# Shaping a nanobody against archaeal elongation factor 1-beta

The target is archaeal elongation factor 1-beta, a nucleotide exchange factor in protein synthesis. The sequence used here may represent a single domain of it.

Target sequence: MELNLAVNMRIMPEGVETDLNEIKEKLNGIVEKYGKVNSADAKPIAFGLKALEVVVLLNDKKGGTDEIQAEISKIFGVGEVDVTGMTLI

Starting nanobody (VHH): QLQLVESGGGLVQAGGSLRLSCTASGSPANYGWFRQGPGKEREFVAVILIPPGRIYYVDSVKGRFTISRDNAKNTLYLQMNSLKSEDTAVYYCAALIEEATDEPDYWGKGTRVTVSS

The site on the target draws on three stretches of chain. One runs from Arg10, Met12 and Pro13 in a strand into a loop spanning Glu14 to Glu17. Another passes from Pro44, Ile45 and Ala46 in a strand, through a loop at Phe47 and Gly48, to Leu49. Strand residues Gly79 and Glu80 complete the surface.

Residues are numbered sequentially along each chain, not by an antibody scheme. Each variant is built on and compared with the template, meaning the best design so far. All structures and outcomes here are computed predictions, untested at the bench.

## The CDR2 and CDR3 loops

What does Leu49→Glu do in the binder's CDR2? Predicted affinity decreases, and the starting design remains the template. The leucine rests against target Ile45 and Phe47, whereas the glutamate variant cannot be placed reliably on the target. A charged group is probably a poor partner for those two hydrophobic side chains.

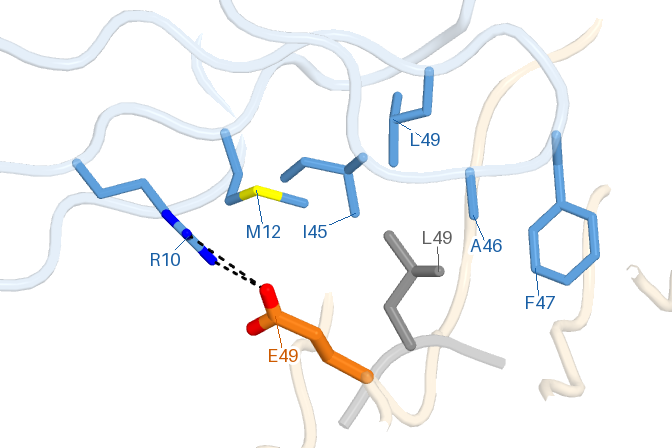
Binder Leu49→Glu, with the old side chain in gray, the new one in orange, and target residues including Ile45 and Phe47 in blue. The close-ups each come from a single predicted structure, whose polar contacts are dashed; the text counts only contacts that most of the models share.

What if both binder loops change at once, with Pro52→Leu + Ala100→Phe? This variant comes out ahead in the prediction and becomes the template. In CDR2, Pro52 only grazes target Glu80, while Leu52 lies against target Ile45. In CDR3, Ala100 scarcely reaches target Pro44 and Ile45, while Phe100 leans on Ile45 and forms a backbone-to-backbone hydrogen bond with it.

Binder Asp102 also gains a backbone hydrogen bond with target Phe47. Better cover for Ile45 and more backbone pairing plausibly help, but neither mutation can be credited alone.

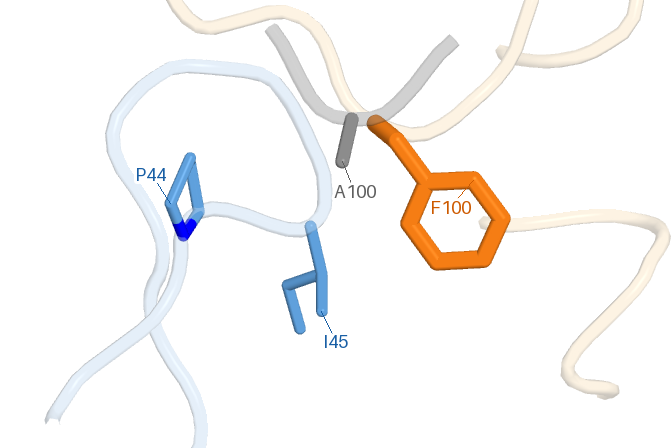
Binder Ala100→Phe beside target Pro44 and Ile45.

## Around target Pro13

How does an aromatic ring fare in CDR2, with binder Arg54→Tyr? The result is a predicted loss, so arginine stays. In the template it lies against target Met12, hydrogen-bonds to the Pro13 backbone and forms a salt bridge with Glu80. The variant has no dependable modelled pose, but a neutral tyrosine cannot supply that salt bridge, which may explain the loss.

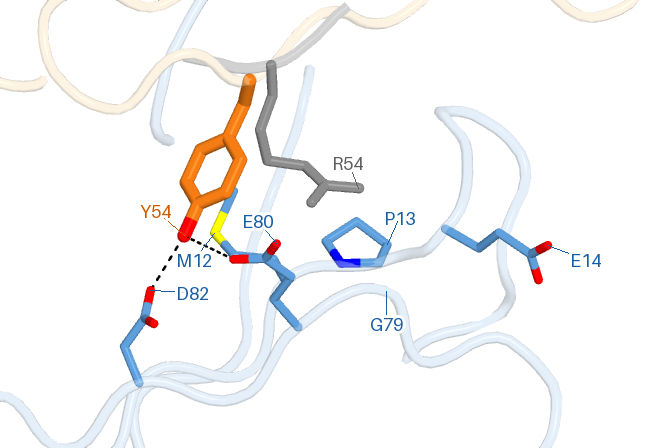
Binder Arg54→Tyr near target Met12, Pro13, Gly79 and Glu80.

Just beyond CDR2, what follows from binder Tyr56→Phe? The variant underperforms in silico and is set aside. Tyr56 hydrogen-bonds to the backbone of target Pro13 and nestles against target Pro13, Glu14, Gly15 and Leu49. Phenylalanine keeps the ring but lacks the hydroxyl, so a missing hydrogen bond is the likely cost, though the variant's placement is too uncertain to show it.

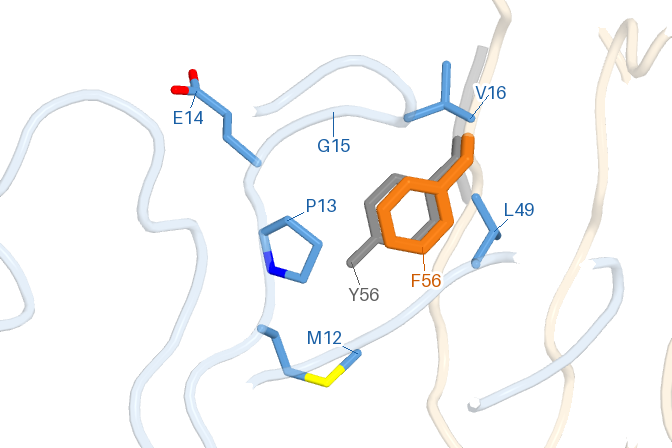
Binder Tyr56→Phe beside target Pro13, Glu14, Gly15 and Leu49.

And a double ring at binder position 54, with Arg54→Trp? Predicted affinity decreases sharply, and the template is unchanged. No trustworthy pose emerges to compare with arginine's contacts at target Met12, Pro13 and Glu80. Both aromatic replacements fall behind, suggesting that this spot suits a flexible, positively charged side chain better than a rigid ring.

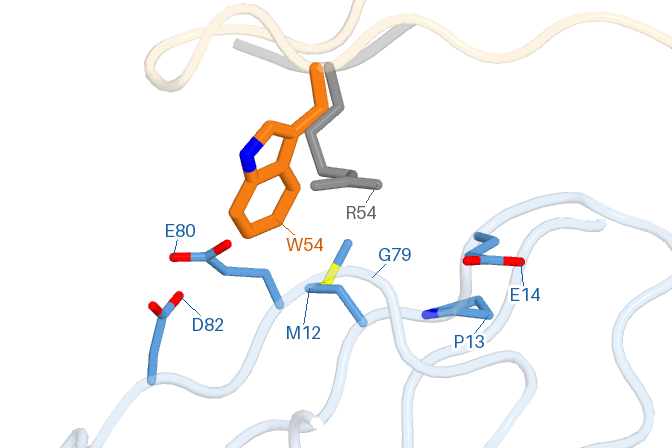
Binder Arg54→Trp near target Met12, Pro13 and Glu80.

## Around target Phe47

What does binder Pro104→Tyr bring, late in CDR3? The prediction is about level, and proline is kept. Pro104 touches target Phe47, while the tyrosine finds no consistent partner on the target. Binder Asn30 gains contact with target Ala46, and binder Ala94 with target Phe47, but that same ring loses binder Leu49, and its backbone loses the hydrogen bond with binder Asp102. These shifts may roughly cancel.

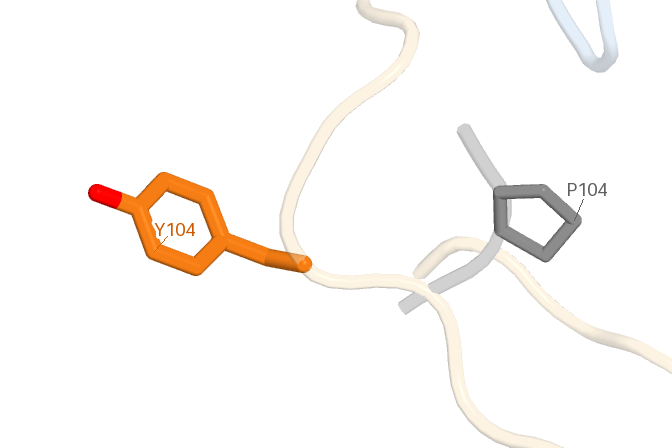
Binder Pro104→Tyr, with the old binder overlaid on the new pose and no target residue near enough to draw.

How does the binder's framework, just before CDR2, respond to Val47→Phe? This variant comes out behind in the prediction, so valine remains. The valine sits against target Phe47, and with phenylalanine in its place the binding arrangement is uncertain. One reasonable inference is that the new ring takes up room that the target's ring needs.

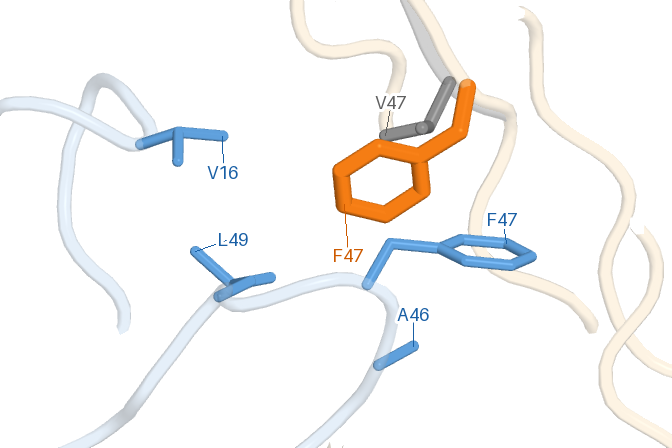
Binder Val47→Phe among target Val16, Ala46, Phe47 and Leu49.

What about exchanging an amide for an acid in CDR1, with binder Asn30→Asp? Predicted affinity increases, and Asp30 joins the template. Both side chains contact target Phe47, so the visible difference lies elsewhere: binder Thr101 gains a backbone-to-backbone hydrogen bond with target Ala46. The mutation may help CDR3 settle against that strand, although its own contacts do not explain the gain.

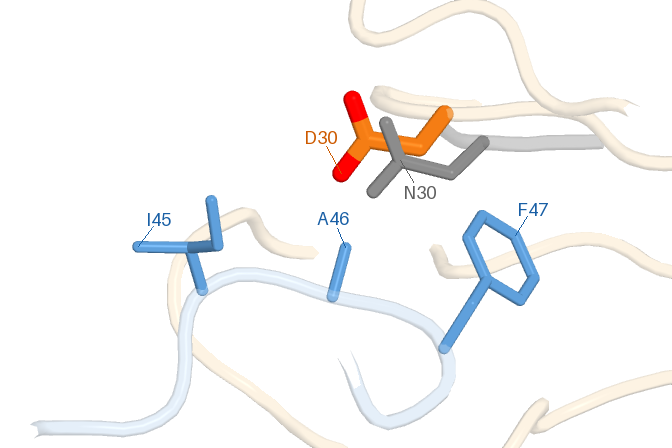
Binder Asn30→Asp beside target Ile45, Ala46 and Phe47.

And the reverse exchange in CDR3, binder Asp102→Asn? Predicted affinity is essentially unchanged, and the template keeps aspartate. Either residue rests on target Pro44, pairs its backbone with that of target Phe47 and hydrogen-bonds to the Gly48 backbone. The variant also brings binder Phe44 against target Phe47, without clear benefit. The negative charge at position 102 appears dispensable.

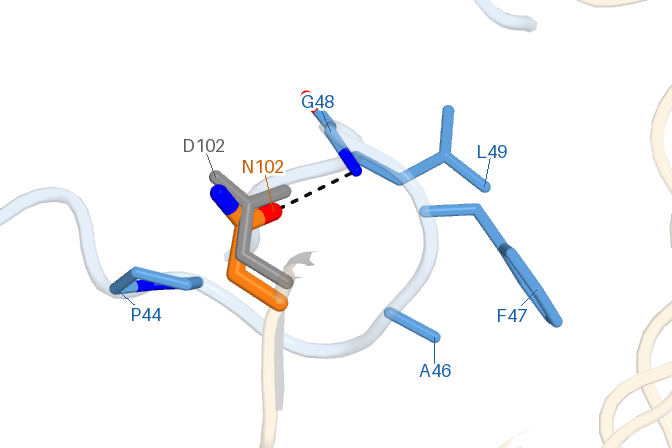
Binder Asp102→Asn near target Pro44, Phe47 and Gly48.

What happens when binder Leu96→Ser puts a small polar residue early in CDR3? The variant outperforms the template in silico and replaces it. Leucine contacts target Ala46 and Phe47, whereas serine only brushes Phe47. Meanwhile binder Asp30 reaches target Ala46, and binder Phe44 and Ala94 meet target Phe47. Binder Leu49 loses that ring, and binder Asp102 loses a hydrogen bond to the target Gly48 backbone.

Removing bulk may let the target loop seat more favorably against the framework. A side chain that touches the target is not necessarily the best occupant of its position.

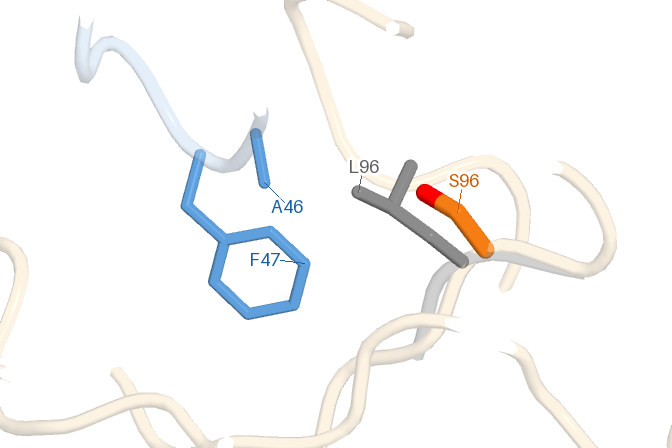
Binder Leu96→Ser beside target Ala46 and Phe47.

At the base of CDR3, what is the effect of binder Ala94→Val? The two designs are roughly tied in the prediction, so alanine stays. Both residues touch target Phe47, and the other contacts hold steady. The extra methyl groups seem to be tolerated without adding anything useful.

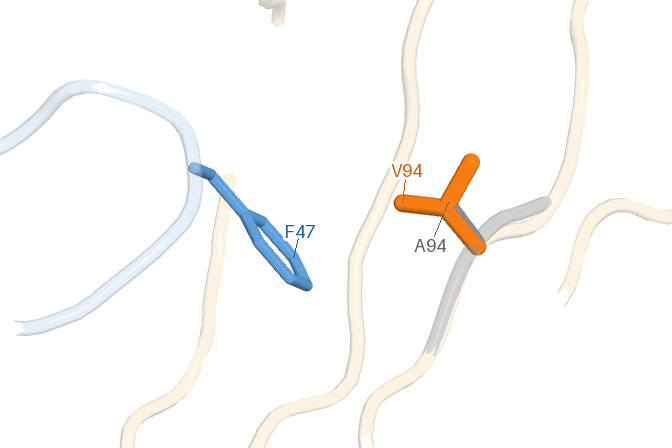
Binder Ala94→Val next to target Phe47.

## From target Arg10 to Glu17

What does an added hydroxyl do in CDR3, with binder Phe100→Tyr? It brings a predicted loss, and phenylalanine is retained. Both rings lie against target Arg10 and Ile45, both residues pair with the Ile45 backbone, and tyrosine adds a hydrogen bond to Arg10. However, binder Leu52 loses contact with target Met12, and binder Arg54 with target Gly79. The new bond may come at the expense of CDR2's fit.

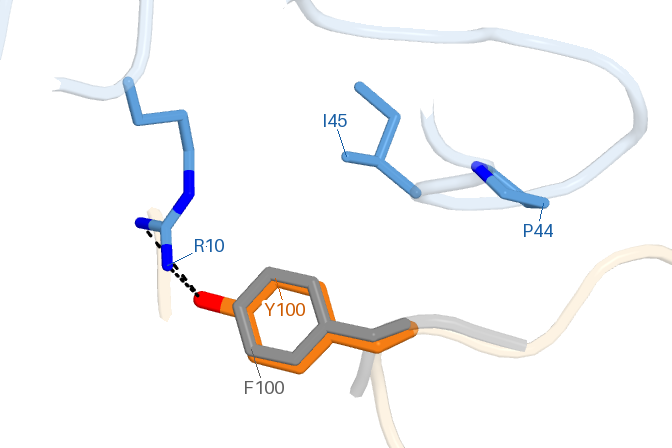
Binder Phe100→Tyr with target Arg10, Pro44 and Ile45.

How does the binder fare with Tyr56→Ala? It comes out far behind in the prediction, and the mutation is dropped. In this template, tyrosine hydrogen-bonds to the target Pro13 backbone and spans target Pro13 through Val16 as well as Leu49. Alanine manages only a glancing contact with target Leu49.

Elsewhere, binder Leu49 meets target Ile45, and hydrogen bonds involving backbone link binder Asp59 to target Glu17 and binder Thr101 to target Ile45. Binder Arg54 and Ala94 lose target Gly79 and Phe47, respectively. The new contacts apparently cannot replace the broad surface that tyrosine covers.

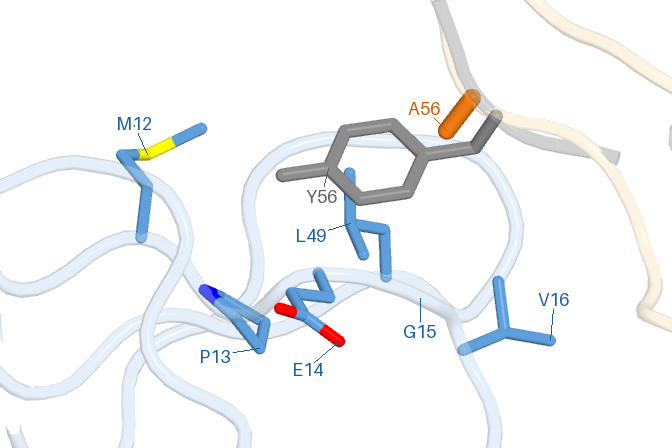
Binder Tyr56→Ala beside target Met12 through Val16 and Leu49.

What if two binder side chains flanking CDR2 grow together, in Val47→Phe + Tyr56→Trp? The predicted loss is large, and neither mutation is kept. The template has Val47 against target Phe47 and Tyr56 against target Pro13 and the adjoining loop, but the variant yields no reliable arrangement. Crowding is plausible. Val47→Phe alone underperforms on an earlier template, so the blame cannot simply be assigned to tryptophan.

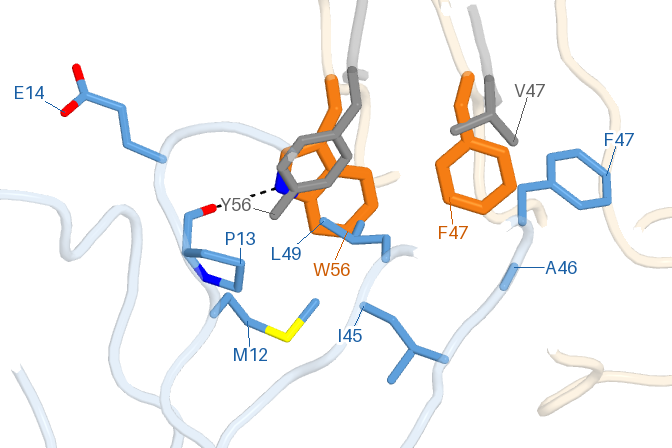
Binder Val47→Phe + Tyr56→Trp, with target residues including Pro13, Glu14, Phe47 and Leu49.

How does binder Tyr56→Phe behave now that the template carries Asp30 and Ser96? Predicted affinity again decreases, and tyrosine stays. This time there is a pose to inspect: phenylalanine contacts target Met12, Pro13 and Leu49, but lacks tyrosine's hydrogen bond to Pro13 and its contacts with Glu14, Gly15 and Val16. Binder Leu52 and Arg54 also part from target Met12 and Gly79, respectively. The hydroxyl probably helps hold the ring along the loop.

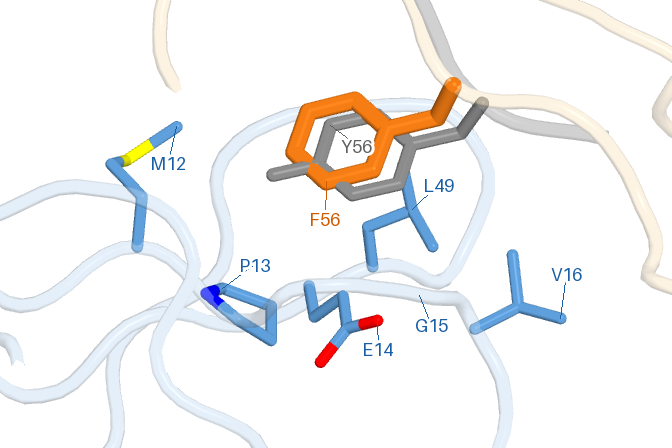
Binder Tyr56→Phe near target Met12, Pro13, Val16 and Leu49.

## The CDR1 edge

What comes of trading a ring for a flexible chain in CDR1, with binder Tyr31→Met? There is a predicted gain, and this variant becomes the template. Both residues merely skim target Phe47, and binder Asp30 loses its contact with that residue. These contacts do not account for the improvement.

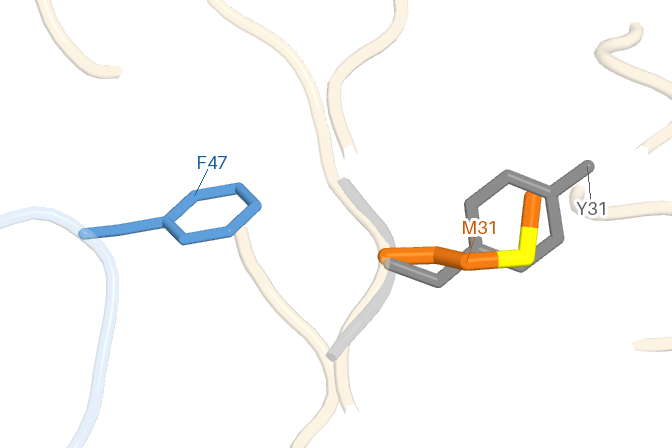
Binder Tyr31→Met near target Phe47.

## The whole interface

The best design overall carries Asn30→Asp + Tyr31→Met + Pro52→Leu + Leu96→Ser + Ala100→Phe. It far outperforms the starting nanobody in silico, and its interface is modelled with confidence.

Its sequence: QLQLVESGGGLVQAGGSLRLSCTASGSPADMGWFRQGPGKEREFVAVILIPLGRIYYVDSVKGRFTISRDNAKNTLYLQMNSLKSEDTAVYYCAASIEEFTDEPDYWGKGTRVTVSS

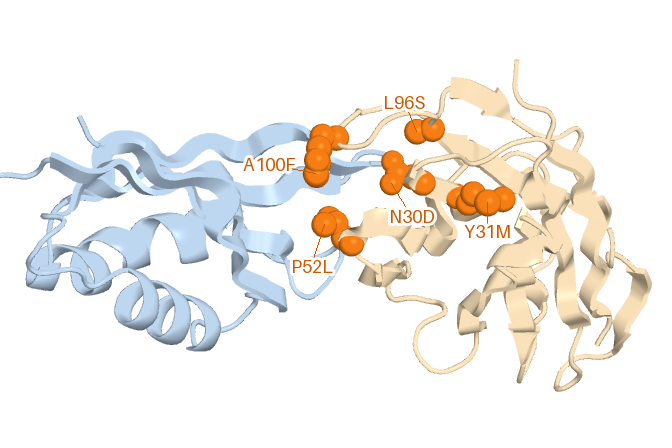
The whole final complex, with the target in pale blue, the binder in pale orange and side chains that differ from the start as orange spheres.

So what does this target want from a binder? The predictions favor a hydrophobic cradle with room for target Phe47, lined by binder Phe34, Phe44, Val47, Ala94 and Pro104. Valine is preferred to phenylalanine at binder position 47 and serine to leucine at 96, while the replacements tried at 94, 102 and 104 make little difference. Binder Asp30 and Met31 are favored for less evident reasons.

They also favor backbone pairing between binder residues 100 to 102 and target Ile45 through Gly48. The hydrophobic binder residues Leu52 and Phe100, favored as a pair, lie alongside, the first on target Met12 and the second on target Arg10 and Ile45. Near target Pro13, the preference is for binder Arg54, whose positive charge meets target Glu80, and binder Tyr56, with both its ring and its hydroxyl.

On the binder, the predictions argue against a negative charge at 49, aromatic rings at 47 or 54, a hydroxyl on the ring at 100, and any trimming of Tyr56.